# Fitting an antibody to a greasy helical surface with charged neighbours

How do you cover a patch of oily and aromatic side chains without stranding the charges beside it? Burying hydrocarbon pays, but a charged or polar group that loses its water needs a new partner. That is the problem posed by our target, a helix-turn-helix conjugative transposon-like domain-containing protein from Bacillota.

The target sequence, possibly a single domain of that protein: MNEIIDLIHLAQRGDKQAEAELVKRYEPLINKYSRQNGILNEDCKQQLTIEFILAIRRFDLDRYVKAK

The starting antibody Fv: VH: QVQLQESGPGLVKPSETLSLTCTVSGGSSSRSRYDSGWIRQPPGKGLEWIGSIHSLGITNYNPSLKSRVTISVDTSKNQFSLKMNSMTAADTAVYYCARGPGSLLQLYGIDPIRYFQYWGQGTLVTVSS VL: QSALTQPPSVSGAPGQRVAISCTGSSADTGFSNIVHWYQQLPRTAPKLLIYGNDDRASGVPDRFSGSQSGTSASLVITGLQPEDEADYFCQSEDSNTLALVFGTGTKVTVL

Here is the predicted structure of the unmutated complex.
Amino acid sequence: MNEIIDLIHLAQRGDKQAEAELVKRYEPLINKYSRQNGILNEDCKQQLTIEFILAIRRFDLDRYVKAK
Amino acid sequence: QVQLQESGPGLVKPSETLSLTCTVSGGSSSRSRYDSGWIRQPPGKGLEWIGSIHSLGITNYNPSLKSRVTISVDTSKNQFSLKMNSMTAADTAVYYCARGPGSLLQLYGIDPIRYFQYWGQGTLVTVSS
Amino acid sequence: QSALTQPPSVSGAPGQRVAISCTGSSADTGFSNIVHWYQQLPRTAPKLLIYGNDDRASGVPDRFSGSQSGTSASLVITGLQPEDEADYFCQSEDSNTLALVFGTGTKVTVL
């Protein structure tokens, strides 16, 4: 999880490769939650990918860096 | 604003299945992701989280109860439900439904800020012959 | 598996300060360092007081405050009032299972 926190930190500072890496790592979950009747819904996947990126940008990292 | 109300039987026989429904009303934003949960409290005792269902339909259950619990949603009725099999006297409790934020980061285990902002009034379920 | 341990009871006179601790059983069993607090008045549902360690929920008076240090969180009530007599529960997330876990509960008695 520390590597994920580092990637979020970089993404929040505008690092596009860190952002892309986060999307790549969570793509299996995004795909899983984008299925309708067992079939991947591409519009839902696009929506959840955008929501994930926006959630990363809004995440209050300082609070969670202190979690350990 | 957001209001939750439990409904279901107050008396369940041992070994039978509890079935409860929570009806959600009021003006929460449909754009927001949320997490809807069931929590119980035996008389005079503490709170126990049973499980939750995310607005995307993904469930998460208390490991100690998982084998006999099912939580489901009916979005057309703004309802979510609890089914708990094999009830015993130890399951006698007040059952609450509740709702809180359910961002994708919370769902993915990144964001540990997970809490219940809105609660129903609770319904007593007694397990007795 | 691990409990969030709270004292069973605390008491204080009106106007006094009371503090309620919420402690994980060990750092290795891993609750999140993020703790939320609920007030439960007699015969009512729990009500969110504090979330994210130190943010007050809407409508909660500023005499309620939360903090976190190490593996322990604290809820502090200053200017204790008779209506504060209630049960108080902390709640966190088990880092391993992602299950939500409530603390053992604390009864606050106003003398």

Every structure and outcome here is computed, and none has been tested at the bench. Numbering runs sequentially along each chain. Binder residues carry HC or LC, for heavy or light chain, and unprefixed residues belong to the target.

At the outset, CDR-H3 lays HC Leu104, HC Leu105 and HC Tyr108 around Phe52. CDR-H2 reaches Tyr33 and Leu48, while the light chain meets Arg63, Tyr64 and Ala67. We compare each variant with the incumbent, the best design so far.

## CDR-H3 and its flanking loops

We begin with HC G109S and LC G52D, and predicted binding is weaker. HC Gly109 only grazes Met1, while the backbone of LC Gly52 hydrogen-bonds to Arg63. An aspartate near an arginine sounds attractive, but the variant cannot be placed with confidence. Either glycine may allow a backbone shape or close approach that a side chain hinders.

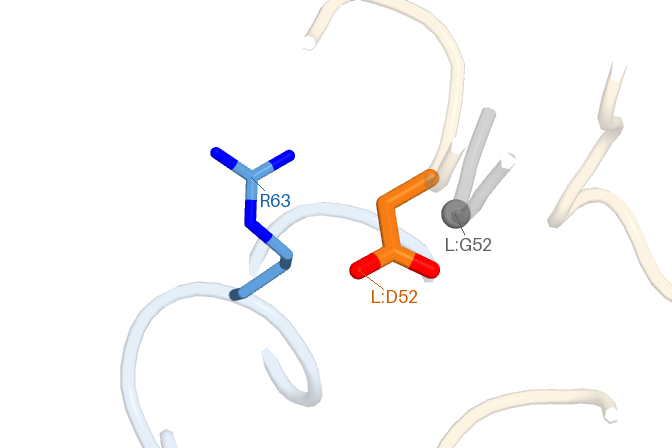
LC G52D beside Arg63, with the old side chain gray, the new one orange and target residues blue. Only one of the repeated predictions is pictured each time, with dashes for its possible hydrogen bonds; the text counts only contacts that most of the models share.

HC I110W, on its own, also weakens predicted binding. The isoleucine rests against Tyr26, and with tryptophan no reliable arrangement emerges. The broad, rigid indole is probably too much for a space that suits a compact branched chain.

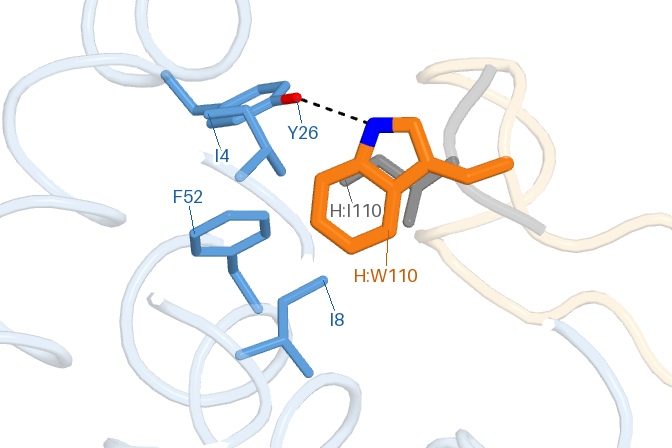
HC I110W with Ile4, Ile8, Tyr26 and Phe52.

Next come HC D111F and LC G30Q, for which the prediction is weaker binding. HC Asp111 lies against Phe59 and hydrogen-bonds to Tyr64, a bond phenylalanine's ring cannot make. LC Gly30 has no lasting contact. With the new complex uncertain, we cannot divide the blame.

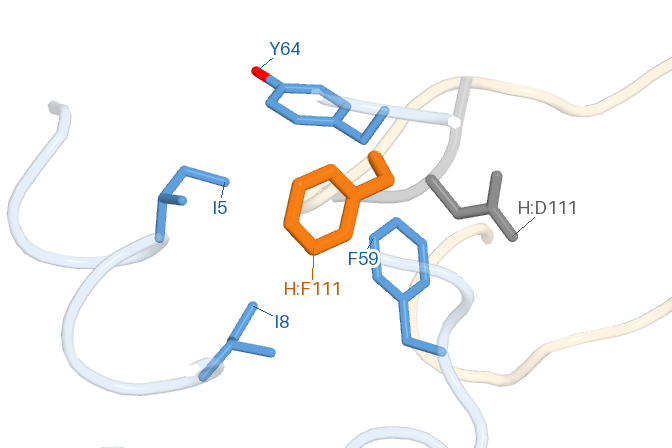
HC D111F with Ile5, Ile8, Phe59 and Tyr64.

Pairing HC L56H with HC L105V gives weaker predicted binding. HC Leu56 covers Leu48, and HC Leu105 nestles among Phe52, Ala55, Ile56 and Phe59. The variant has no dependable structure, but histidine is more polar and valine shorter, so either could spoil a hydrophobic fit.

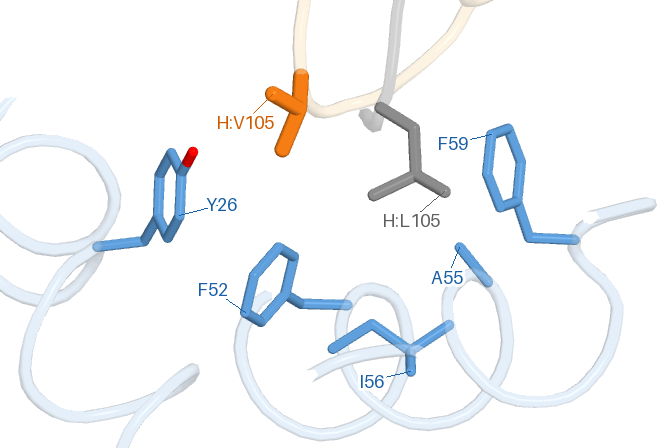
HC L105V, laid onto the earlier design's pose, with Phe52, Ala55, Ile56 and Phe59.

With HC L56R and HC D111N, binding is again predicted to weaken. One mutation puts a charge where leucine meets Leu48, and the other removes a charge beside Phe59 and Tyr64. Either might matter, but the docking is too uncertain to say.

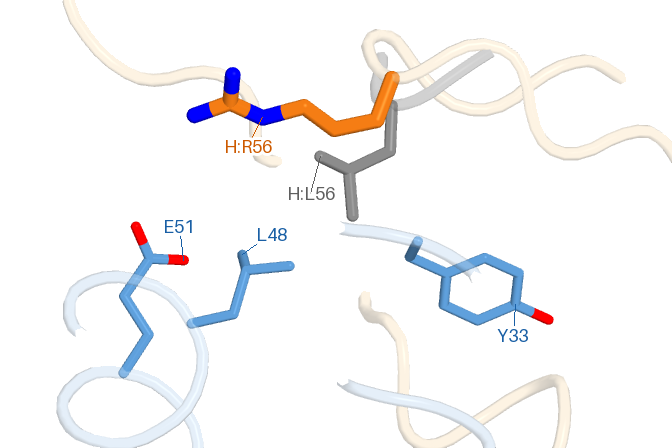
HC L56R, laid onto the earlier design's pose, with Tyr33, Leu48 and Glu51.

## Around Tyr64 and Phe52

The single mutation HC I113R makes predicted binding stronger. Isoleucine merely brushes Arg63 and Tyr64, whereas arginine lies against Tyr64 and hydrogen-bonds to it. A long hydrocarbon stem with a polar tip seems well matched to tyrosine, which offers both a ring and a hydroxyl. The gain comes even though HC Asp111 loses its own bond to Tyr64 and LC Ile34 leaves Arg63. This variant becomes the incumbent.

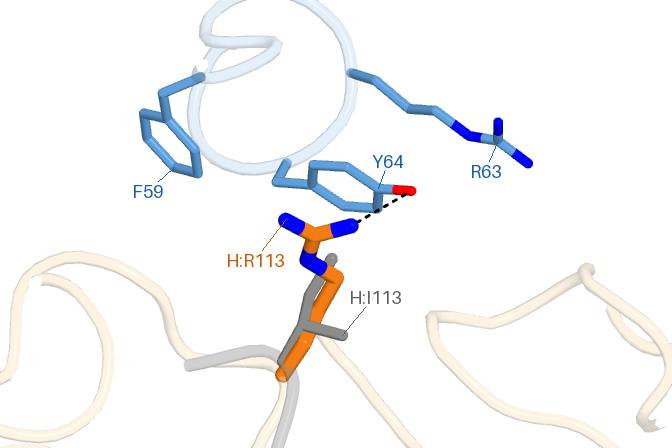
HC I113R with Phe59, Arg63 and Tyr64.

On that background, HC L104I with HC Y108D is predicted to bind more weakly. HC Leu104 touches Leu48, Glu51 and Phe52, and HC Tyr108 spans Tyr26, Leu29, Tyr33 and Phe52. We get no trustworthy complex. A small carboxylate in place of a ring among those residues is the likelier cause, though the reshaped leucine may contribute.

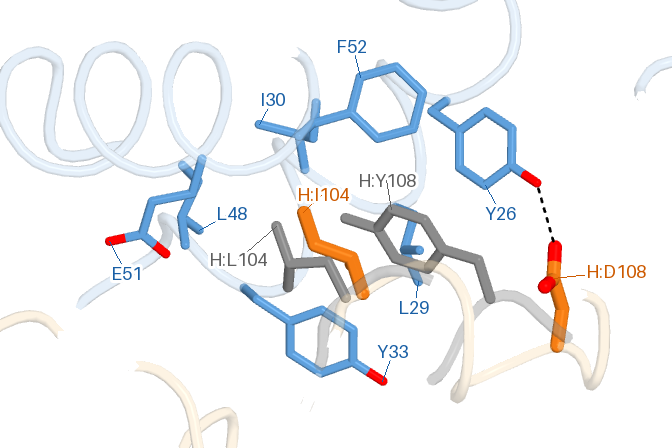
HC Y108D and HC L104I with Tyr26, Leu29, Tyr33, Leu48, Glu51 and Phe52.

HC P112G leaves predicted binding far weaker. The proline makes only glancing contact with Tyr64 in this incumbent, yet without it the binding mode becomes uncertain. Lost contact hardly explains that. More plausibly, proline's ring holds the CDR-H3 backbone in shape, and glycine lets it wander.

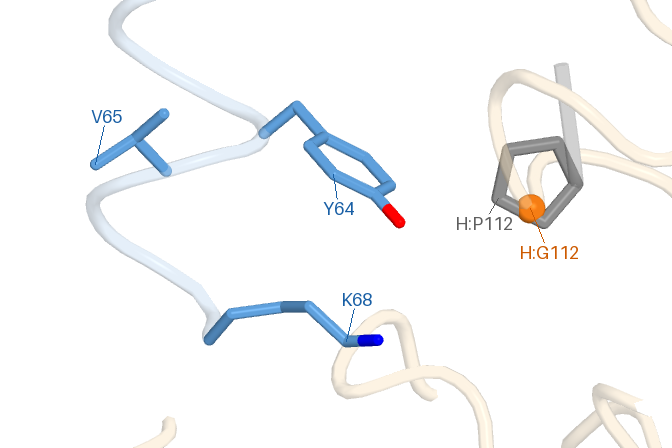
HC P112G with Tyr64, Val65 and Lys68.

Now take HC L107F with LC T29D: predicted binding is stronger. HC Leu107 leans on Tyr33, but the phenylalanine finds no steady partner, and LC position 29 has none before or after. Elsewhere, HC Leu56 gains Glu51 and LC Ile34 gains Ala67, while HC Leu104 leaves Leu48 and LC Asp54 loses a salt bridge to Arg63. These shifts offer no clear explanation. Both mutations join the incumbent.

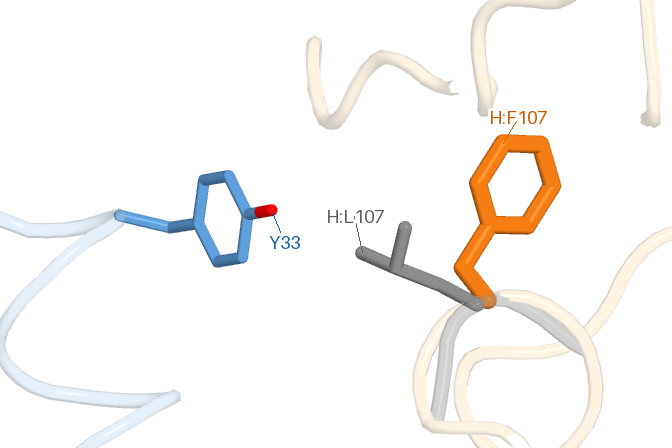
HC L107F beside Tyr33.

For HC D111P with HC P112L, the computed binding is much weaker. The original residues sit against Phe59 and Tyr64 respectively, and no credible placement survives their replacement. Moving the proline one position earlier probably bends the loop differently, although the lost aspartate could also matter.

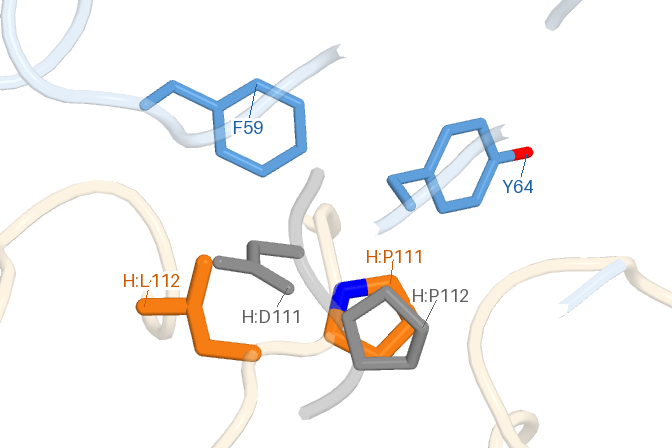
HC D111P and HC P112L with Phe59 and Tyr64.

Combining HC S103F and LC N33V weakens predicted binding sharply. HC Ser103 just skims Ala55, as LC Asn33 does Ala67. The new phenylalanine reaches Phe52, the valine holds no contact, and the antibody docks differently. Perhaps the ring does not fit the original arrangement; in any case, a new aromatic contact need not improve the whole interface.

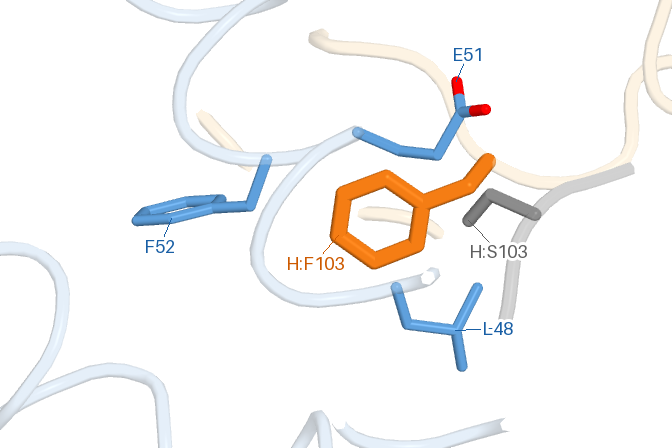
HC S103F, with the old binder laid onto the new pose, near Leu48, Glu51 and Phe52.

## CDR-H2 and the hydrophobic patch

HC L56V together with HC D111E brings far weaker predicted binding. Leucine sits firmly on Leu48 and Glu51, which the shorter valine scarcely reaches. The glutamate keeps the aspartate's contact with Phe59. HC Phe107 gains a backbone hydrogen bond to Tyr33, but HC Arg33 now lies near the like-charged Arg58. Looser packing and repulsion may both contribute, and neither mutation is isolated.

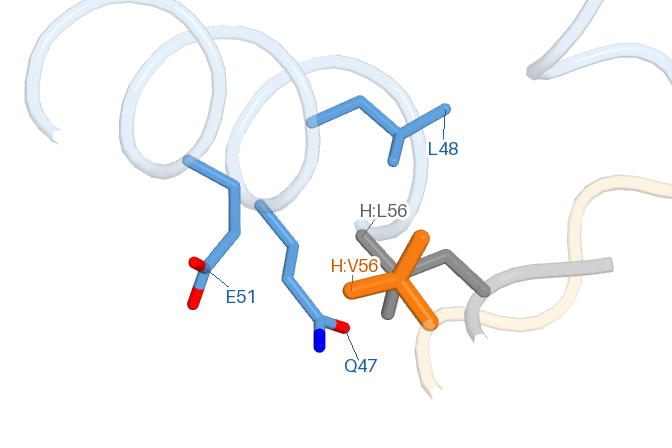
HC L56V with Gln47, Leu48 and Glu51.

Predicted binding is also much weaker with HC L105P and HC P112Y. The leucine that fits among Phe52, Ala55, Ile56 and Phe59 is gone, as is the proline against Tyr64, and the complex cannot be modelled convincingly. Adding one proline and removing another could reshape the entire loop.

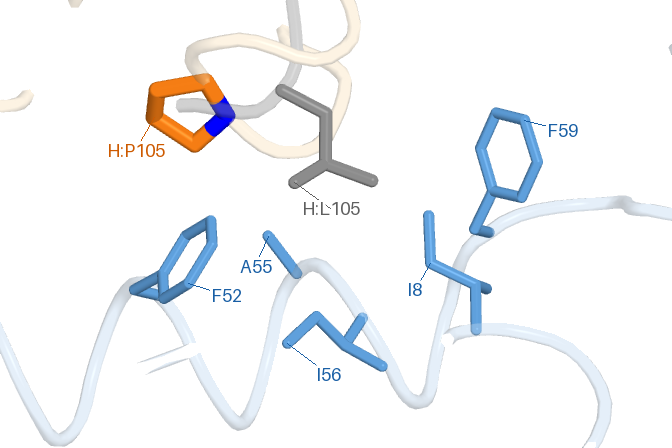
HC L105P, laid onto the earlier design's pose, with Phe52, Ala55, Ile56 and Phe59.

With HC I58V and LC F31Y, predicted binding grows stronger. Valine retains isoleucine's contact with Tyr33, and neither aromatic at LC position 31 settles on the target. HC Thr59 gains a backbone hydrogen bond to Tyr33 and HC Arg33 gains packing against Glu51, while HC Tyr108 lets go of Tyr33. The smaller valine may let CDR-H2 move closer, but we cannot credit it separately. Both mutations are carried forward.

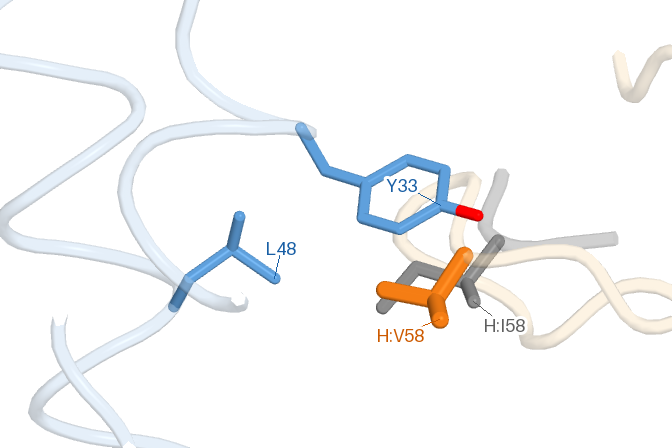
HC I58V with Tyr33 and Leu48.

HC Y108L, tested alone, yields far weaker predicted binding. Leucine keeps Tyr26, Leu29 and Phe52, and trades Ile30 for Tyr33. Farther away, HC Thr59 loses its backbone bond to Tyr33, HC Arg113 its bond to the Asp60 backbone, and LC Asp54 its salt bridge to Lys66. Being hydrophobic is apparently not enough: the tyrosine's broad, flat shape may set how the whole antibody sits.

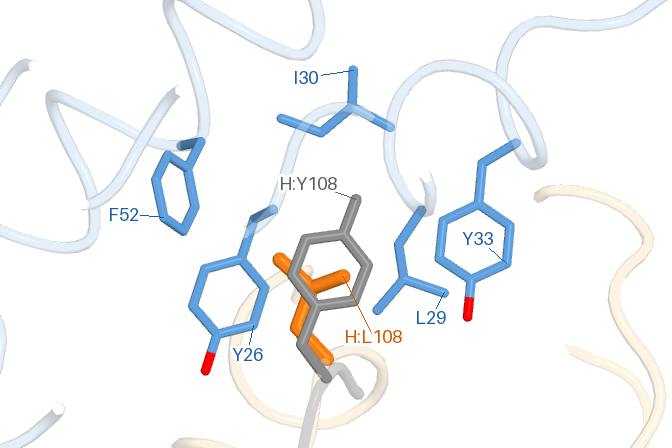
HC Y108L with Tyr26, Leu29, Ile30, Tyr33 and Phe52.

## The interface as a whole

The best design carries HC I58V, HC L107F, HC I113R, LC T29D and LC F31Y. Its modelled interface is confident, and its predicted binding is far stronger than that of the start.

Its sequence: VH: QVQLQESGPGLVKPSETLSLTCTVSGGSSSRSRYDSGWIRQPPGKGLEWIGSIHSLGVTNYNPSLKSRVTISVDTSKNQFSLKMNSMTAADTAVYYCARGPGSLLQFYGIDPRRYFQYWGQGTLVTVSS VL: QSALTQPPSVSGAPGQRVAISCTGSSADDGYSNIVHWYQQLPRTAPKLLIYGNDDRASGVPDRFSGSQSGTSASLVITGLQPEDEADYFCQSEDSNTLALVFGTGTKVTVL

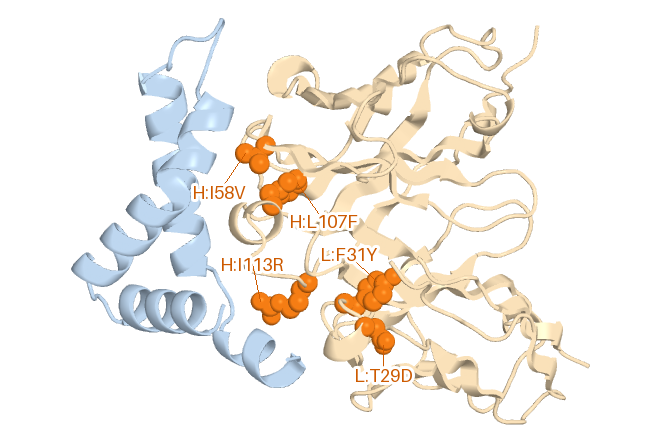
The whole final complex, with the target pale blue, the binder pale orange and side chains that differ from the start as orange spheres.

So what does this target want? The predictions favor a closely fitted hydrophobic centre around Phe52: an aromatic ring at HC Tyr108, against Tyr26, Leu29 and Ile30, and a compact branched chain at HC Ile110. They favor proline at HC position 112, probably for loop shape, and arginine at HC position 113, where it meets Tyr64 and the Asp60 backbone.

On the less direct evidence of paired mutations, they favor keeping HC Leu56, HC Leu104, HC Leu105 and HC Asp111. At the edges, the best model has HC Val58 and HC Thr59 engaging Tyr33, while LC Asp54 and LC Asp55 supply negative charge for Lys66 and Arg63.

The predictions argue against shrinking the central side chains, putting charge on the greasy patch, forcing large rings into tight spots, and adding or removing prolines in CDR-H3.